# Fitting a Minibinder to a DUF488 Domain-Containing Protein

The site on this DUF488 domain-containing protein poses a mixed chemical problem. Its loops expose leucine and tryptophan side chains alongside backbone groups that can form hydrogen bonds, with lysines and arginines close by. A binder must cover the nonpolar surface without leaving polar groups buried and unpaired.

Target sequence: MGKLQVKRIYEAPEETDGSRVLVDQLWPRGIKKEKAELTAWEKAIAPTNELRKAFGHDPEKFPAFAQKYEDELEKSPESGAFLEKIKSFLETGNVTLLYGAKDPEHNNAVVLKEWIEKKSAAQ

Starting binder, a helical protein of 87 residues: SYVEQALEVAAAFTNEGEYEIYLNRALDLMNRASEAGADETPKDFFAELLRRAGDDAHARRFLIRVIRDWFMPVDPDGFEMFMRALQ

All structures and binding changes described here are computed, not measured. Each mutant adds one substitution to the incumbent, the best design so far, and is ranked against it.

## Helix 2 and the target's nonpolar patch

Mutant Leu27→Met is predicted to lower affinity and is set aside. Leu27, in the binder's second helix, rests against target Leu26. The mutant cannot be placed reliably on the target, so a preference for branched leucine over flexible methionine is only an inference.

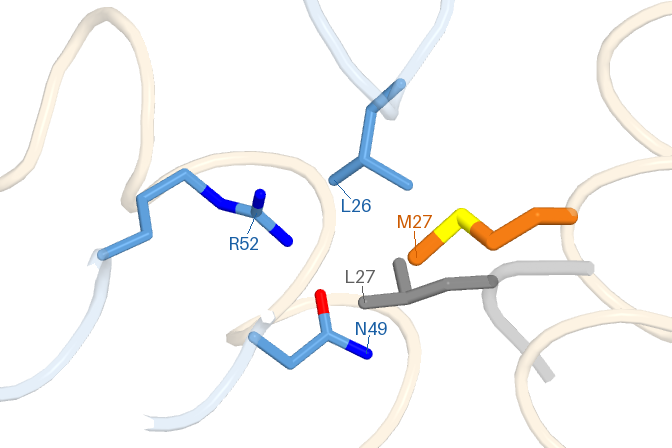
Leu27→Met near target Leu26, Asn49 and Arg52, with the old side chain gray, the new one orange and target residues blue. Each close-up shows one of several predicted models, with close polar atoms joined by dashes; a bond that most other predictions lack is treated as absent in the text.

Predicted affinity for the Ser34→Glu mutant goes down. The binder's small serine lies against target Trp27, where a long, charged side chain may fit poorly. No dependable model of the mutant complex is available to check this.

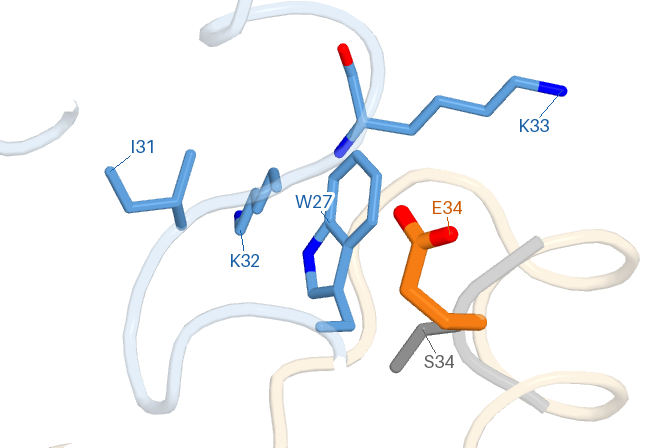
Ser34→Glu, laid onto the incumbent's pose, with target Trp27, Ile31, Lys32 and Lys33.

With Ser34→Asp, the modelled complex seems more loosely bound, and its geometry is again uncertain. Shortening the acid does not restore the ranking, which suggests that a carboxylate of either length is unwelcome beside target Trp27. Serine stays.

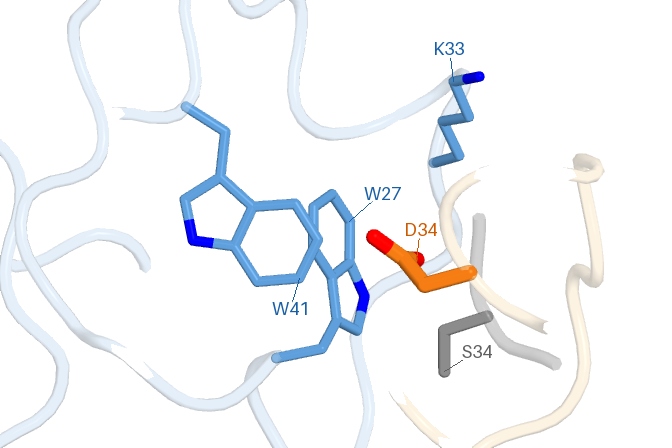
Ser34→Asp, laid onto the incumbent's pose, with target Trp27, Lys33 and Trp41.

When Glu35→Leu is introduced, the complex is predicted to be weaker. Binder Glu35 touches target Trp41, forms a salt bridge with Lys43 and hydrogen-bonds through its backbone to Lys33. Leucine's placement is unresolved, but it cannot supply the salt bridge. The starting design remains the incumbent.

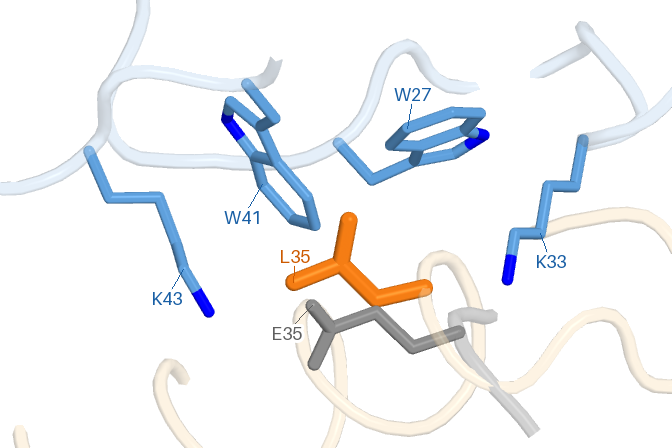
Glu35→Leu, laid onto the incumbent's pose, with target Trp27, Lys33, Trp41 and Lys43.

## Helices 3 and 4 and the target's arginines

Introduced into helix 4, Pro73→Leu is a predicted improvement for binding and is carried forward. Proline contacts target Arg52 and makes a backbone hydrogen bond to His57. Leucine reaches Leu26, Asn49, Arg52 and Lys53, with its backbone bonding to Arg52. This broader coverage plausibly outweighs the packing lost at binder Met30 and Thr41.

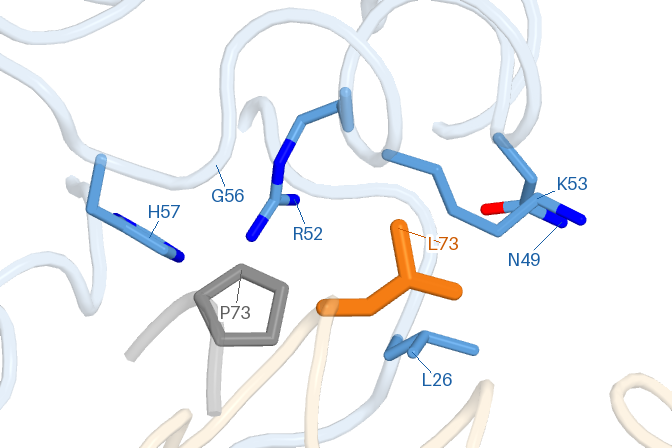
Pro73→Leu with target Leu26, Asn49, Arg52, Lys53 and His57.

Mutant Lys43→Glu is computed to be strongly affinity-enhancing and becomes the incumbent. In the preceding incumbent, this helix 3 lysine has no stable partner. Glutamate lies against target Arg29 and hydrogen-bonds to the Gly30 backbone, while binder Ala38 gains backbone bonds to target Lys33 and Glu34. Reversing the charge probably suits this basic loop.

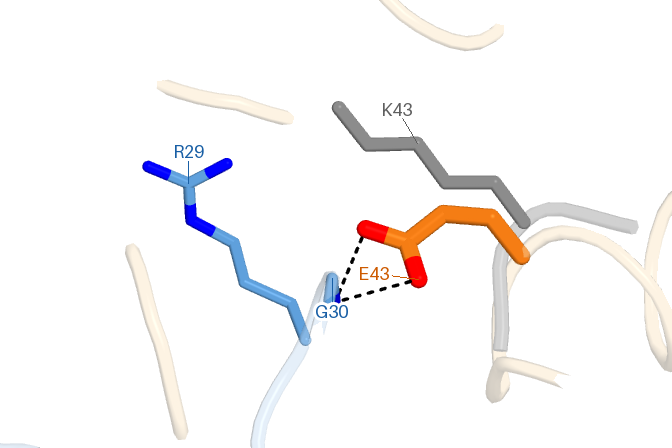
Lys43→Glu, with the old binder laid onto the new pose, beside target Arg29 and Gly30.

## Around target Leu26 and Lys53

Predicted affinity for the Asn31→Ile mutant falls sharply, so asparagine is retained. From helix 2, its amide hydrogen-bonds to the backbone of target Gln25 and Trp27. Isoleucine preserves packing against target Leu26 and Trp41 and adds Lys43, but this apparently cannot repay the missing bonds.

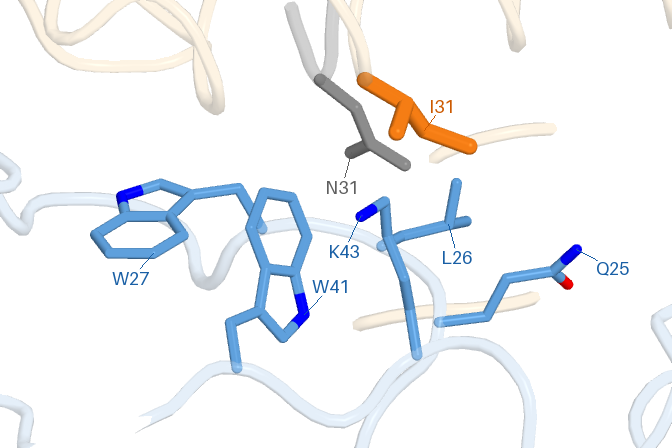
Asn31→Ile with target Gln25, Leu26, Trp27, Trp41 and Lys43.

With Leu73→Tyr, the modelled complex seems about as tightly bound. Tyrosine keeps contact with target Leu26 and Arg52 but gives up Asn49 and Lys53. A new hydrogen bond from binder Trp70 to the target Trp27 backbone may compensate. With no clear advantage, leucine stays.

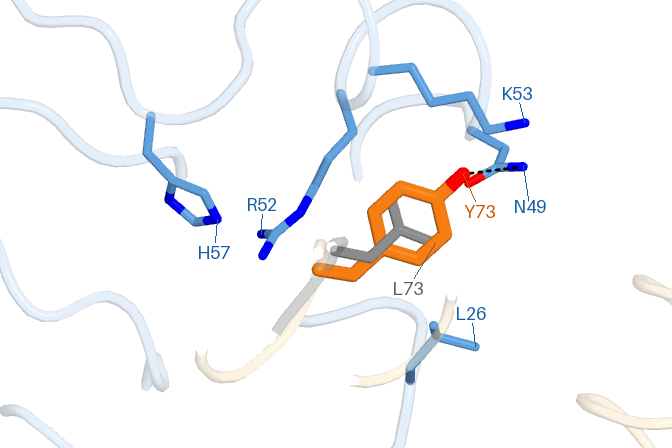
Leu73→Tyr with target Leu26, Asn49, Arg52, Lys53 and His57.

When Glu20→Gln is introduced into helix 2, the predicted complex is weaker. Glutamate forms a salt bridge with target Lys53, whereas glutamine finds no lasting contact. The two are similar in size, so charge is the likely difference, and glutamate is kept.

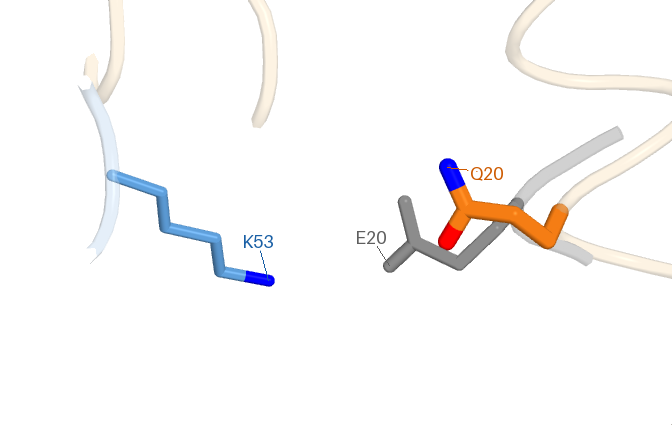
Glu20→Gln with target Lys53.

## The binder's loop and helix 4

In the loop after helix 2, Thr41→Leu is a large setback for predicted binding and is discarded. Threonine touches target Gly30, while leucine makes no persistent contact. Binder Glu35 and Ala38 also lose their backbone hydrogen bonds to the target, suggesting a shift that new contacts at binder Leu23 and Asn24 cannot offset.

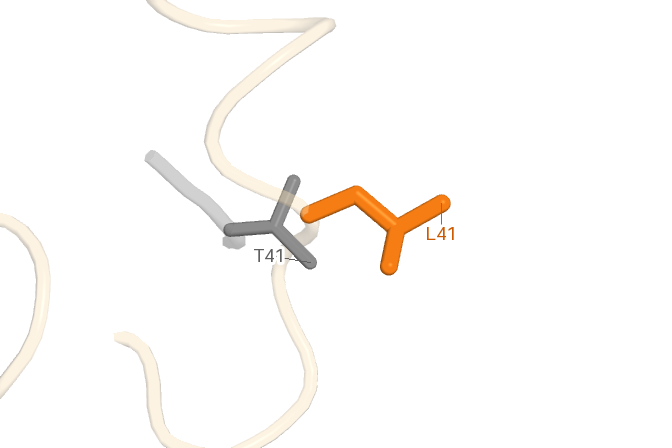
Thr41→Leu, with the old binder laid onto the new pose.

Mutant Ala38→Trp is predicted to be affinity-lowering, leaving the incumbent unchanged. Alanine's backbone pairs with that of target Lys33 and Glu34, but tryptophan holds neither residue steadily. In this particular binder, the loop may not accommodate the large ring.

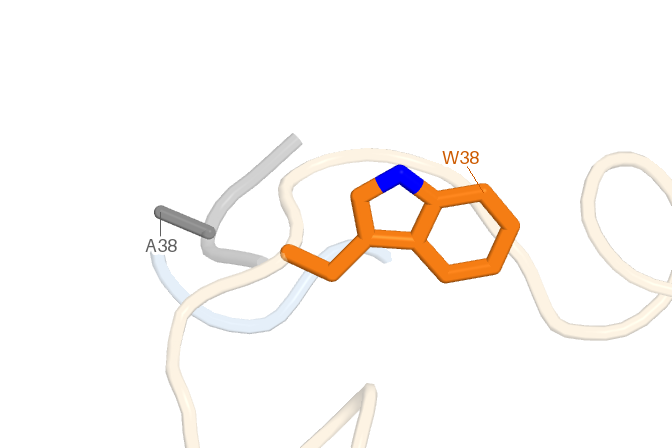
Ala38→Trp, with the old binder laid onto the new pose.

Predicted affinity for the Val74→Tyr mutant drops steeply. Valine, in helix 4, touches target Leu26. Tyrosine also reaches Asp24, Pro28 and Arg52, hydrogen-bonding to Asp24 and the Leu26 backbone. However, binder Leu73 leaves target Leu26, and binder Ala38 loses its backbone pairing. The ring appears to gain contacts at the expense of the overall fit, so valine stays.

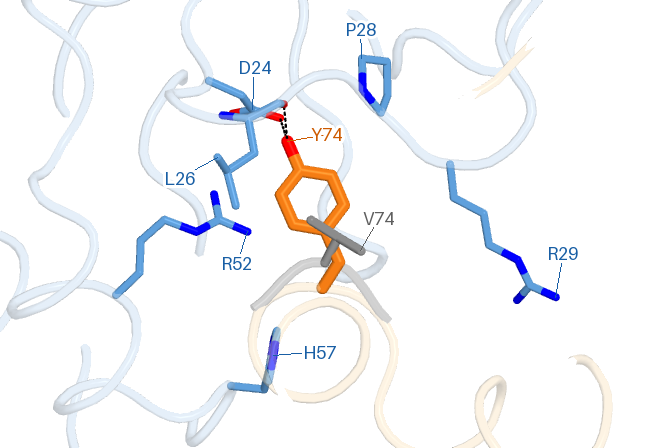
Val74→Tyr with target Asp24, Leu26, Pro28 and Arg52.

With Trp70→Tyr, the modelled complex seems more tightly bound, and this mutant becomes the incumbent. The helix 4 tryptophan rests on target Arg29. Tyrosine retains that contact, adds Leu26 and hydrogen-bonds to the backbone of Trp27 and Arg29. A ring tipped with a hydroxyl seems well matched to this partly nonpolar, partly polar surface.

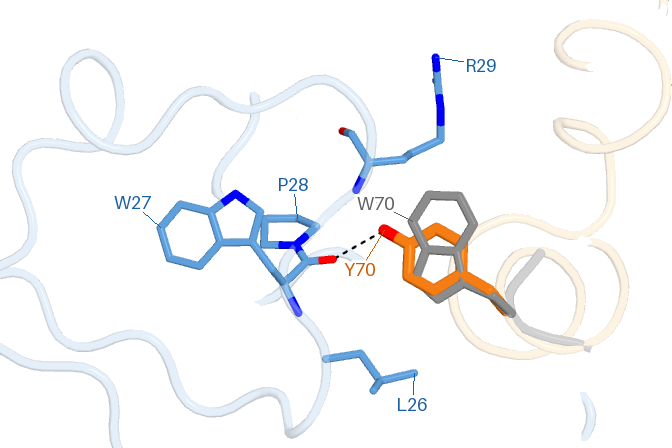
Trp70→Tyr with target Leu26, Trp27, Pro28 and Arg29.

When Ala38→Gly is introduced, predicted binding is essentially no different. Glycine preserves the backbone bonds to target Lys33 and Glu34, implying that alanine's methyl group contributes little. The incumbent keeps alanine.

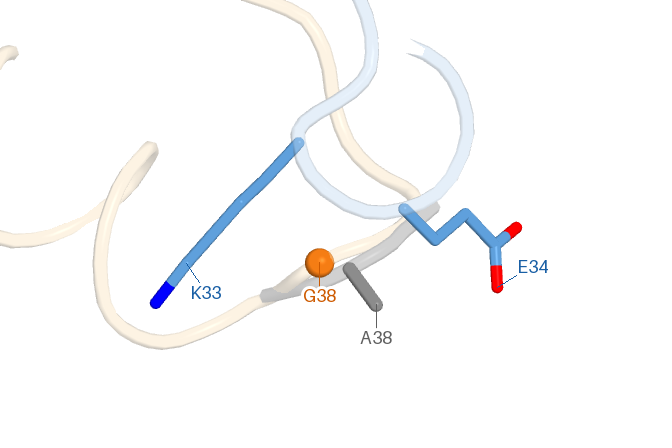
Ala38→Gly with target Lys33 and Glu34.

Introduced into the binder that now carries Tyr70, Ala38→Trp is a roughly neutral change for predicted binding and is not adopted. The backbone bonds disappear again, but this time tryptophan lies against target Lys33 and Glu34, perhaps making up the loss. A substitution's effect can depend on its background.

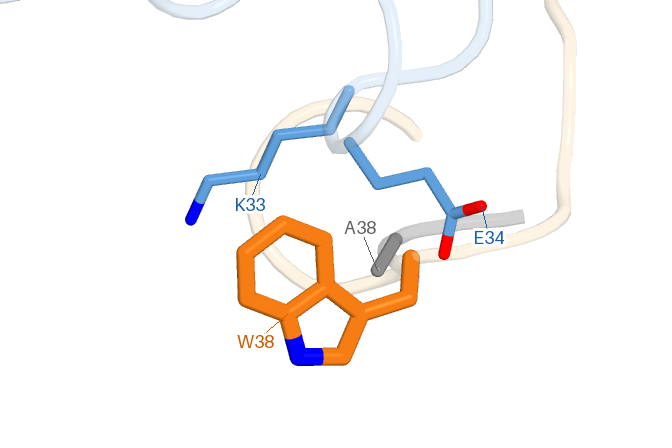
Ala38→Trp with target Lys33 and Glu34.

## Helices 2 and 3 along the target's loop

Mutant Pro42→Glu is computed to be strongly affinity-lowering and is rejected. Proline, in helix 3, fits against target Trp27, Pro28 and Arg29. Glutamate keeps only Arg29 of these and bonds to the Gly30 backbone, while binder Glu43 loses its own Gly30 bond. Both Glu43 and binder Tyr70 stop packing against Arg29, so the new acid seems to unsettle its neighbours.

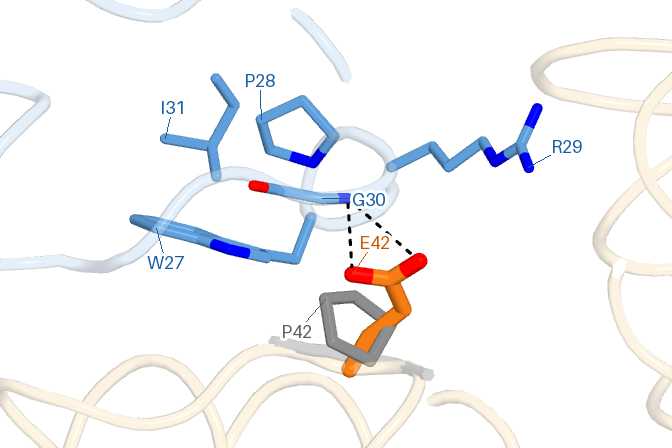
Pro42→Glu with target Trp27, Pro28, Arg29 and Gly30.

Predicted affinity for the Glu43→Gln mutant goes down. Glutamine still touches target Arg29 and bonds to the Gly30 backbone, but the salt bridge to Arg29 is gone. This points to the value of the charge itself, and glutamate remains.

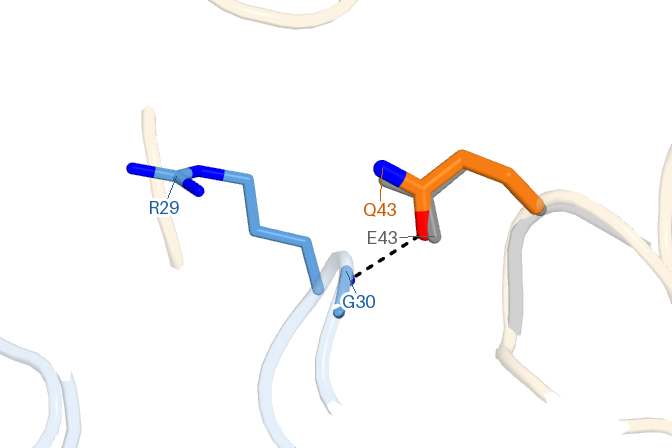
Glu43→Gln with target Arg29 and Gly30.

With Asn31→Thr, the modelled complex seems more loosely bound, so asparagine stays. Threonine contacts target Trp41 and Lys43 but loses Leu26 and the bonds to the Gln25 and Trp27 backbone. Like isoleucine, it appears unable to replace the amide, despite having a polar group of its own.

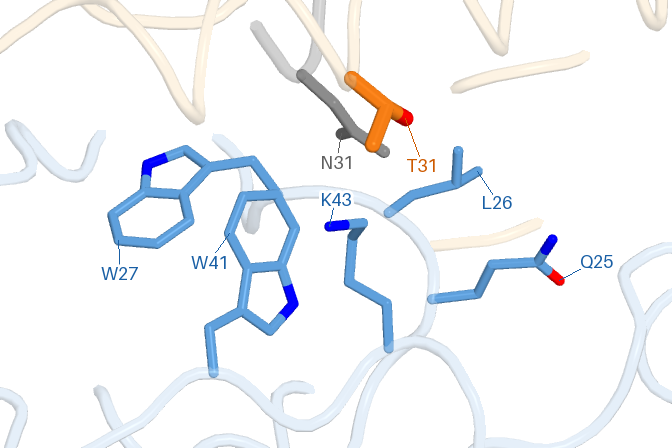
Asn31→Thr with target Gln25, Leu26, Trp27, Trp41 and Lys43.

## The whole interface

The best design in the series combines Pro73→Leu, Lys43→Glu and Trp70→Tyr. Its interface is modelled with confidence, and its predicted binding is far better than that of the starting design.

Final sequence: SYVEQALEVAAAFTNEGEYEIYLNRALDLMNRASEAGADETPEDFFAELLRRAGDDAHARRFLIRVIRDYFMLVDPDGFEMFMRALQ

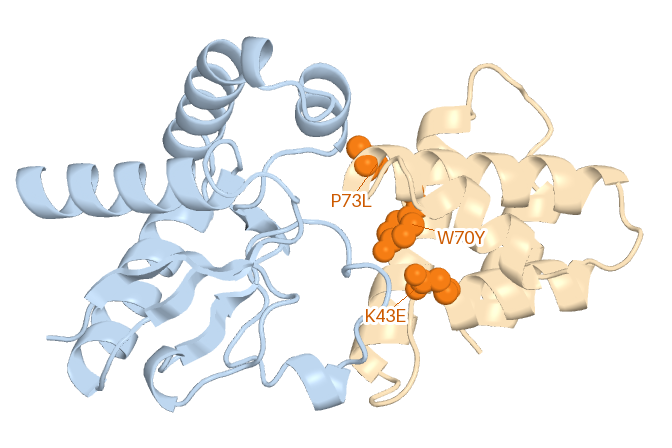
The final complex, with the target pale blue, the binder pale orange and side chains that differ from the start as orange spheres.

The predictions favor a binder that covers target Leu26 and Trp27 while satisfying the nearby backbone. On the binder, that means asparagine at 31 and tyrosine at 70 for combined packing and hydrogen bonding, supported by leucine at 27, proline at 42 and leucine or tyrosine at 73.

They also favor acids facing the target's basic residues: binder Glu20, Glu35 and Glu43 pair with target Lys53, Lys43 and Arg29, respectively. Binder Asp75 and Asp77 form salt bridges with target Lys102, although no mutant tests them.

Negative charge needs careful placement, since predicted binding suffers with acids at binder positions 34 and 42. It also suffers when leucine replaces Thr41 or tyrosine replaces Val74. Compact side chains look safer at both, preserving the backbone pairing that either alanine or glycine can supply at position 38.